# A minibinder against a DUF1413 domain-containing protein

The target was a DUF1413 domain-containing protein from Bacillota.

Target sequence: MKVNVDTSLNDLFNIATTTLQDVDQGEEFIVKDLFRGVEWKRIAKGNRTKLGSMFFAFANGEGNELIQPLGKTPQNQQIYKKL

Starting binder sequence: QEPKFLLFDYEAISKDGTEEVYFAVLLDKKTSKLYLFNADGGFAPVMKTKEKDKEAVRKVIEENMPLILKVYKEVFGKDLSGWNITYLDEEEVQ

Predicted structure:
Amino acid sequence: MKVNVDTSLNDLFNIATTTLQDVDQGEEFIVKDLFRGVEWKRIAKGNRTKLGSMFFAFANGEGNELIQPLGKTPQNQQIYKKL
Amino acid sequence: QEPKFLLFDYEAISKDGTEEVYFAVLLDKKTSKLYLFNADGGFAPVMKTKEKDKEAVRKVIEENMPLILKVYKEVFGKDLSGWNITYLDEEEVQ
């Protein structure tokens, strides 16, 4: 799916969780890593904000056996580990 | 299934209208904790509230906006005090 400024929040979340299937067990990542660098910049800032919080909620809810929240980067971004 | 999280989205527009910043406040209903999120995946805890109703939680957030903006500055390094803060929408999250 092509990522642009008009890509919906639901589609963005599905892209992130689909990409997560390709993350190896034990790998650490932040939500931004689940998108290409150019893709991340295309996402509307409001949706980047929502996506970050939705992914945090996912990790502490439905996705709690798939990923584990760890510490934060120096920029206060939540680090996750693929389980 | 009852939603476990409430998400509230805000837009901050600078005094001269030339800059805009988005942030979100997430309530974890299980822990009663409110978290502040920026557009780059950054976050920080802000406070607790026992309110669970969307309208009541939004009121708590907006009554405590000075604290939220103080946390934003301390954690993300940008001072949004005096900016025009506009509520955008809320979402229920599983």

All structures and outcomes described here were computed, and none was measured in the laboratory.

## The binder's first and fourth strands

The first trial made the substitution F5→L, and the modelled interface deteriorated. F5, on the binder's first strand, had rested against A57 and N60 of a target helix. With leucine the complex could not be modelled reliably, so there were no new contacts to compare, although the smaller side chain may have covered this surface less well. The starting sequence remained the working design.

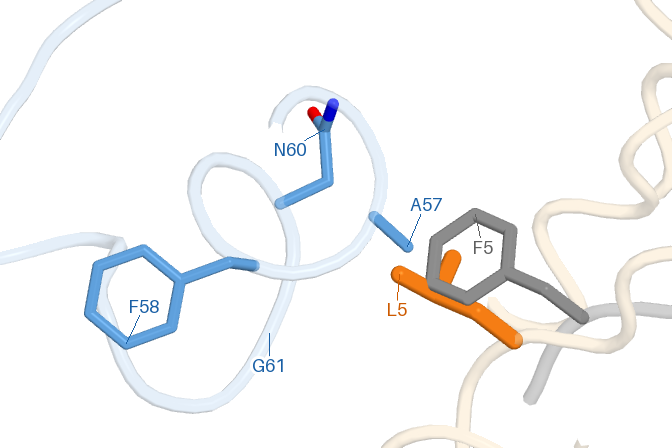
F5→L beside target A57, F58, N60 and G61, with the old side chain in gray, the new one in orange and the target's residues in blue. Dashes in these pictures mark polar contacts in a single prediction; the discussion ignores those that don't recur across predictions.

With F43→V, on the fourth strand, the binder was predicted to bind much more tightly. Valine gave up phenylalanine's contact with target F56 but kept the packing against target K72 and Q78 and the backbone hydrogen bonds to K72 and N76. Elsewhere, binder F5 now also reached target G61. A compact, β-branched residue favors strand geometry and may have seated this stretch of backbone better. The variant became the working design.

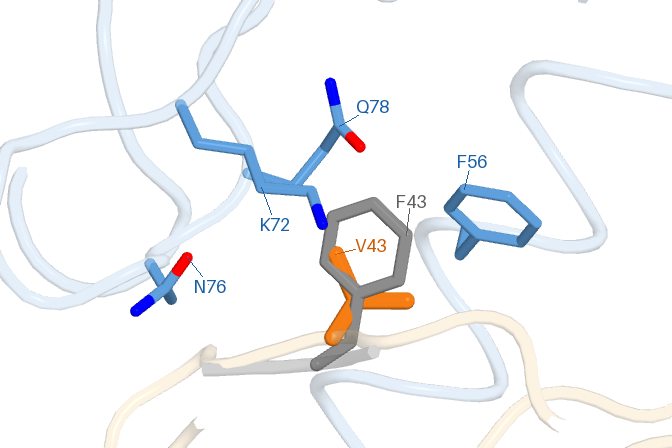
F43→V among target F56, K72, N76 and Q78.

At the same position, V43→T made the design less likely to bind, by the model. Threonine preserved valine's contacts, and binder A39 added a backbone hydrogen bond to target T49, so no lost contact accounted for the result. The two side chains have nearly the same shape, which suggested that a hydroxyl suited this site less well than a methyl group. Valine was retained.

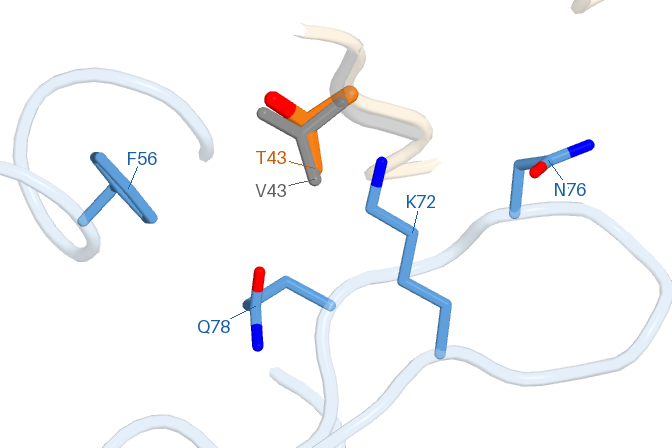
V43→T with target F56, K72, N76 and Q78.

One residue along, A44→L caused the modelled interface to deteriorate. Both alanine and leucine only grazed target K72. Binder A39 again gained a backbone hydrogen bond to target T49, but binder V43 lost its packing against K72. Leucine may therefore have disturbed its neighbor while adding little itself, and it was not carried forward.

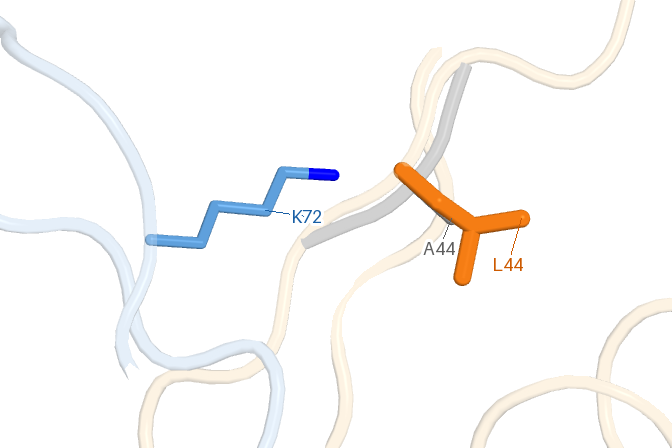
A44→L next to target K72.

## The binder's N-terminus and the loop after the third strand

The substitution Q1→H left the modelled interface essentially unchanged. Neither side chain made a lasting contact with the target, as is common at a mobile chain end. The working design kept Q1.

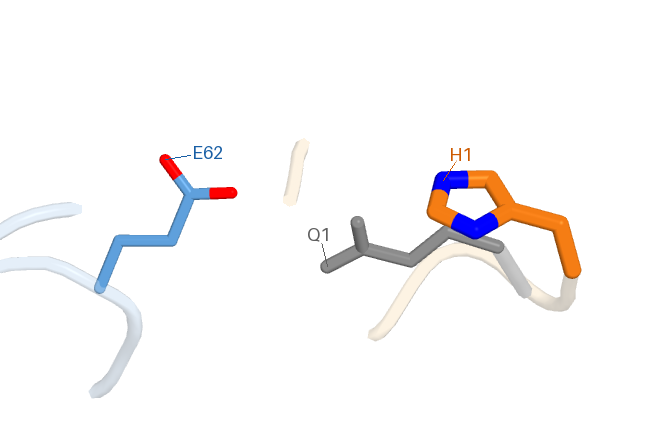
Q1→H shown with target E62.

After N38→H, in the loop following the third strand, the design was far less likely to bind, by the model. Asparagine had only brushed target T49, and the histidine variant yielded no trustworthy bound structure. So light a contact did not explain so large an effect; perhaps asparagine supported a loop shape that a ring could not. N38 stayed.

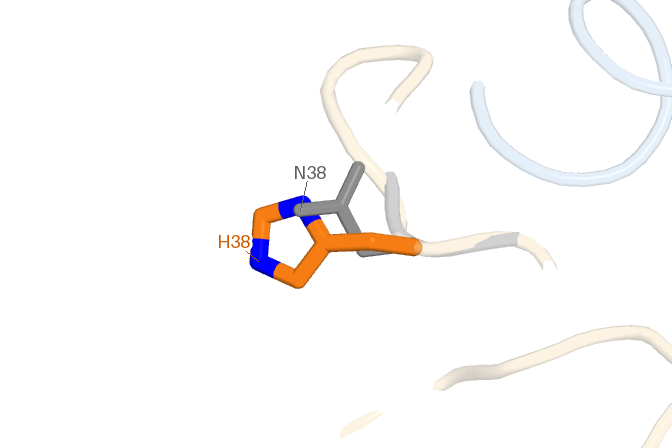
N38→H, with no target residue near enough to be drawn.

The pair D9→N/A39→E improved the modelled interface. On the first strand, N9 lay against target K50 as aspartate had. In the loop, E39 kept alanine's packing against target K45 and added a salt bridge to it, along with a backbone hydrogen bond to target R48. Binder E20 also gained a backbone hydrogen bond to K45, and binder D40 a hydrogen bond to target W40. An acid is a plausible partner for this basic patch, but the trial could not divide the credit between the substitutions. Both entered the working design.

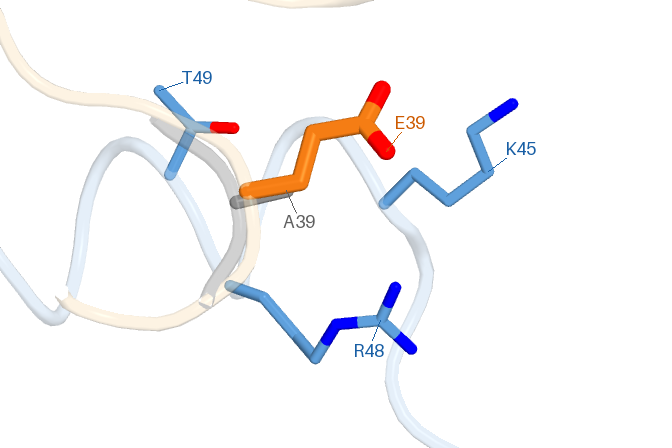
A39→E facing target K45, R48 and T49.

Further along the loop, G41→L gave a binder predicted to bind more tightly. Glycine had offered only a main-chain hydrogen bond with target Q78. Leucine preserved it and settled against target V31, K32, W40 and Q77. Covering valine, tryptophan and the nonpolar stem of lysine probably outweighed the loss of the hydrogen bond from binder D40 to W40. L41 was carried forward.

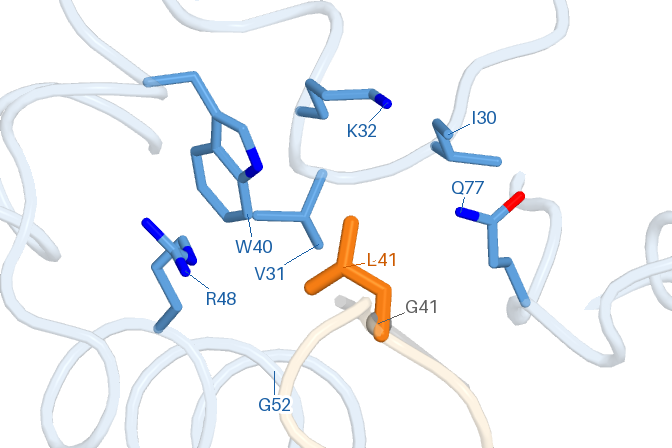
G41→L amid target residues including V31, K32, W40 and Q77.

## The binder's sheet against the target's helical face

Back on the first strand, L7→N made no appreciable difference to predicted binding. Leucine's packing against target S53 gave way to a hydrogen bond with the same residue. Near the binder's C-terminus, D89 lost its salt bridge to target K50, while V93 and Q94 lost contact with target A57 and E62, respectively. The new bond may have offset these losses, but without a net gain the working design kept leucine.

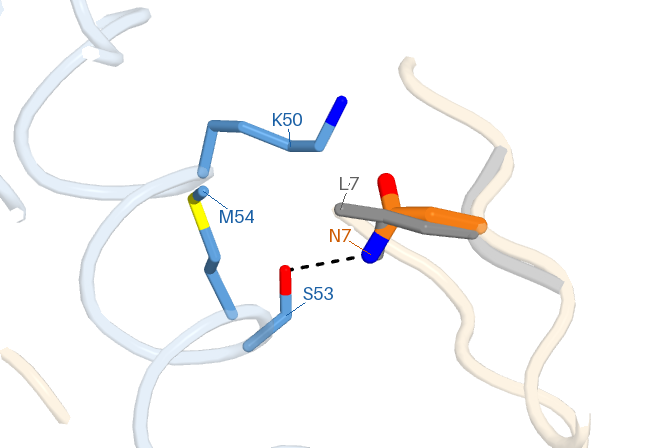
L7→N opposite target K50, S53 and M54.

On the second strand, Y22→L produced a variant predicted to bind more weakly. Tyrosine had spanned target K45 and G46, whereas leucine reached only K45. Binder E20 gained packing and a salt bridge with K45, evidently without making up the difference. A flat ring can cover the backbone that a glycine leaves exposed, and leucine may have lost that fit without supplying a new contact of its own. Y22 was retained.

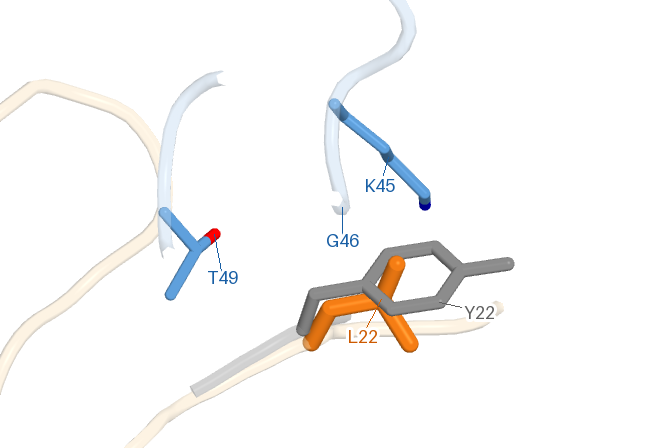
Y22→L near target K45, G46 and T49.

When F5→T was tried, the modelled interface deteriorated sharply. Phenylalanine had covered target A57, N60 and G61, but threonine touched only A57. Binder D89, V93 and Q94 also lost their contacts, although binder Y22 gained a backbone hydrogen bond to target T49. Together with the earlier leucine variant, this suggested that the end of the target helix needed a broad aromatic side chain. F5 stayed.

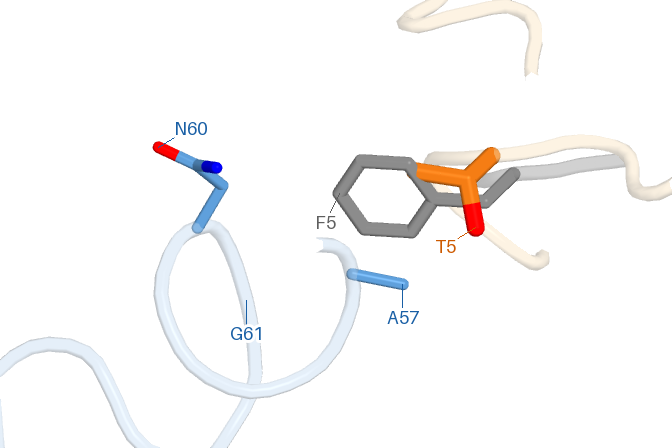
F5→T beside target A57, N60 and G61.

## Around the target's strands

The substitution A44→Y left the design about as likely to bind as before, by the model. Tyrosine skimmed target K72 as alanine had and made a similarly faint contact with target N76. Since this large residue was tolerated, bulk alone could not explain the earlier result with leucine. The working design kept alanine.

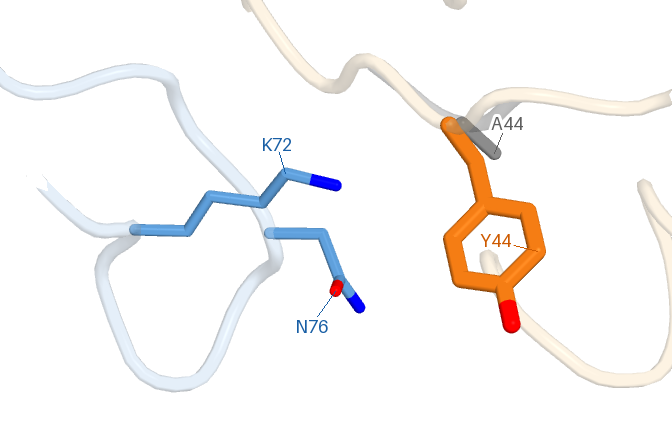
A44→Y alongside target K72 and N76.

With L41→E, the binder was predicted to bind much more weakly. Glutamate kept all of leucine's partners, also reached target I30, and hydrogen-bonded to the backbone of target V31 and K32. Binder D40 lost a hydrogen bond to target Q77. The likely cost was stripping water from a carboxylate in a partly nonpolar site, right beside the acidic D40. Added contacts need not repay such a penalty, and leucine was retained.

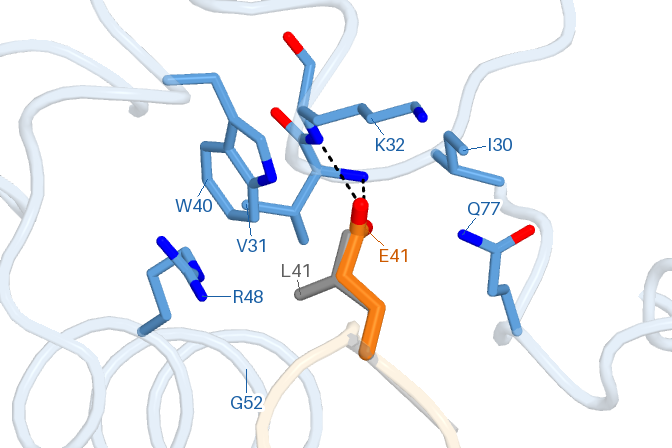
L41→E amid target residues including I30, V31, K32, W40 and Q77.

## The target helix from K45 to M54

The modelled interface improved with the next substitution's outcome in view only as follows.
L7→I was predicted to bind more tightly. Isoleucine held the contact with target S53 and extended to target M54, while binder L26 gained packing against S53. Its β-branched shape suits a strand and may have directed nonpolar surface toward the methionine, which neither leucine nor asparagine had engaged. I7 joined the working design.

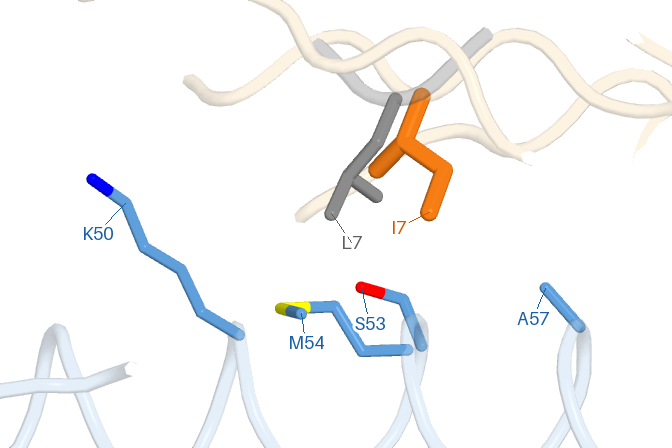
L7→I opposite target K50, S53, M54 and A57.

On the same strand, N9→S left predicted binding about where it was. Asparagine had lain against target K50, which the shorter serine scarcely reached. That packing therefore appeared to contribute little. N9 stayed in place.

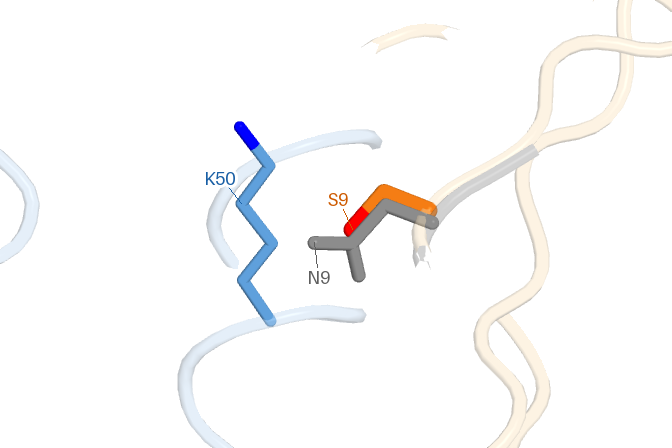
N9→S next to target K50.

Combining Y22→S/D89→I had no clear effect on the modelled interface. Serine exchanged the ring's packing against target K45 and G46 for a hydrogen bond to target T49. On the fifth strand, isoleucine replaced the salt bridge to target K50 with a glancing contact. Salt bridges from binder E39 to target K45 and from binder D40 to target K32 also disappeared. Serine's new bond may have provided compensation that L22 lacked, but the paired effects could not be separated. Neither substitution was kept.

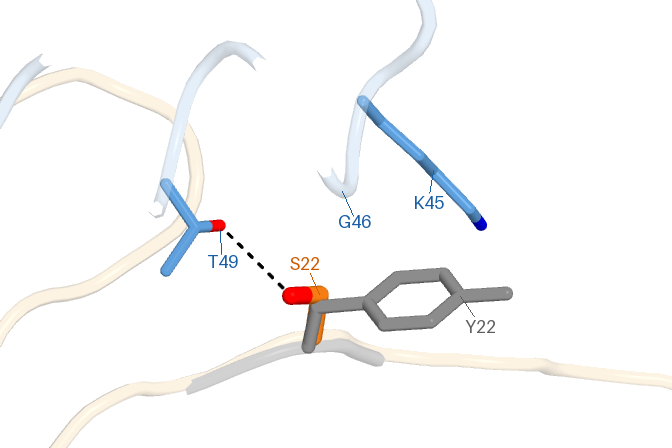
Y22→S near target K45, G46 and T49.

Another pair, Y22→F/E39→A, was predicted to bind about as tightly as the working design. Phenylalanine covered target K45 and G46 just as tyrosine had, and alanine still touched K45 without the salt bridge. Binder E20 lost its backbone hydrogen bond to K45, and binder D40 lost its salt bridge to target K32 and a hydrogen bond to target Q77. Unless opposing effects cancelled, neither the tyrosine hydroxyl nor the charge of E39 was essential. The pair was not adopted.

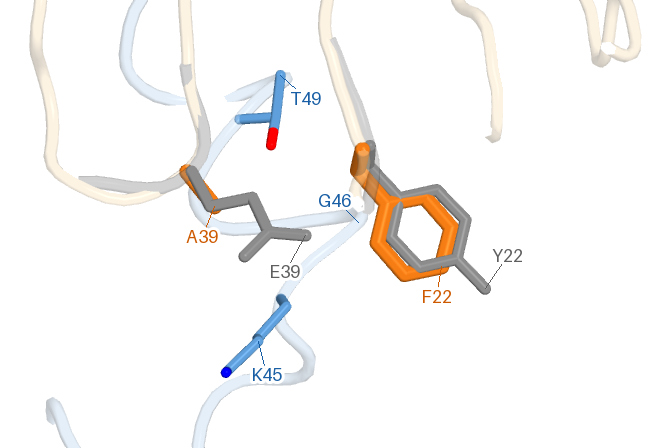
Y22→F/E39→A with target K45, G46 and T49.

## Binder positions near target K72 and T49

Following K4→N/P45→E, the modelled interface deteriorated markedly. Position 4, on the binder's first strand, had no stable target contact before or after. On the fourth strand, proline had lightly touched target K72, and glutamate made no lasting contact. The other losses lay elsewhere: binder F5 left target G61, binder I7 left target M54, and binder D89 lost its salt bridge to target K50. A shift in the binder's sheet was a possible cause, though it could not be traced to either substitution alone. Both were set aside.

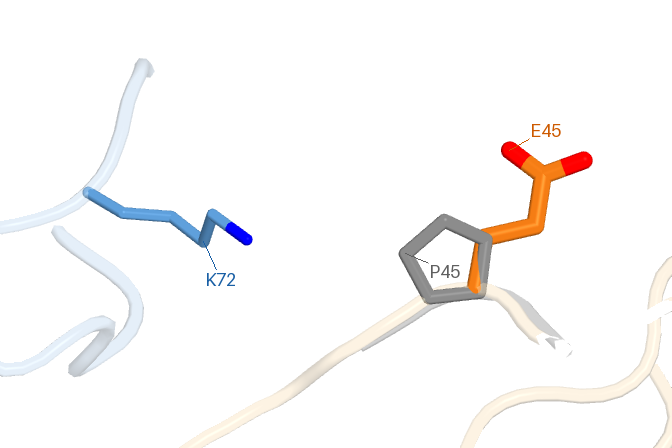
P45→E shown with target K72.

The loop substitution N38→Y made the design much less likely to bind, by the model. Tyrosine brushed target T49, as asparagine had, and also target N76. Its neighbor E39 lost both packing and salt bridge with target K45, and binder D40 lost a hydrogen bond to target Q77, although binder Q94 gained a main-chain hydrogen bond with target E62. As with histidine, a ring here may have distorted the loop. N38 was retained.

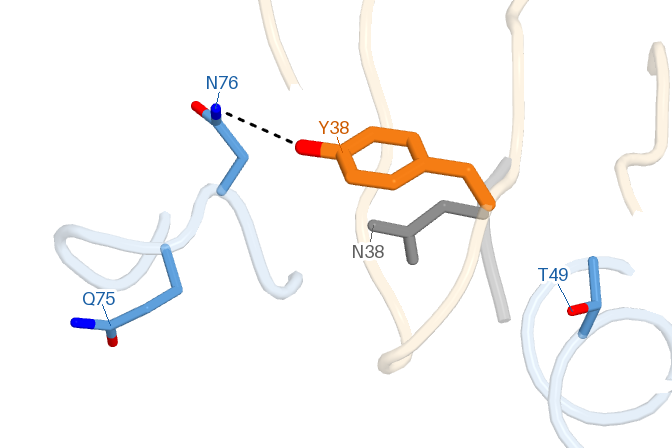
N38→Y near target T49, Q75 and N76.

## The interface as a whole

The best design of the series carried L7→I/D9→N/A39→E/G41→L/F43→V. Its interface was modelled with confidence, and it was predicted to bind much more tightly than the starting binder.

Final binder sequence: QEPKFLIFNYEAISKDGTEEVYFAVLLDKKTSKLYLFNEDLGVAPVMKTKEKDKEAVRKVIEENMPLILKVYKEVFGKDLSGWNITYLDEEEVQ

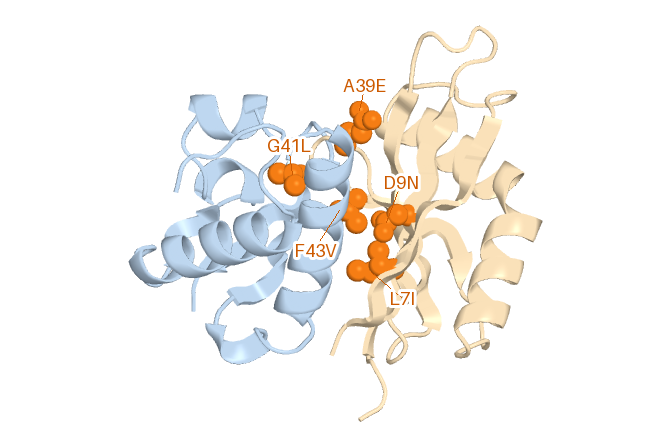
The whole final complex, with the target in pale blue, the binder in pale orange and the side chains that differ from the start as orange spheres.

Against the target's helical face, the predictions favored an aromatic F5 over target A57, N60 and G61, and a nonpolar, β-branched I7 against target S53 and M54. Binder L26, Y35 and F37 covered target F56, although they were never varied. Beside the target's strands, the preferred residues were a compact, nonpolar V43, with its backbone bonded to target K72 and N76, and a hydrophobic L41 against target V31, K32, W40 and Q77. Acidic binder residues paired with the target's lysines, but variants lacking those salt bridges could fare equally well, and binder positions 9 and 22 allowed some latitude.

The predictions disfavored smaller side chains at binder position 5, a carboxylate at 41, phenylalanine or threonine at 43, and leucine at 22 or 44. They also favored keeping N38 rather than a ring, and leaving K4 and P45 unchanged as a pair, even though these binder residues made little or no direct contact with the target.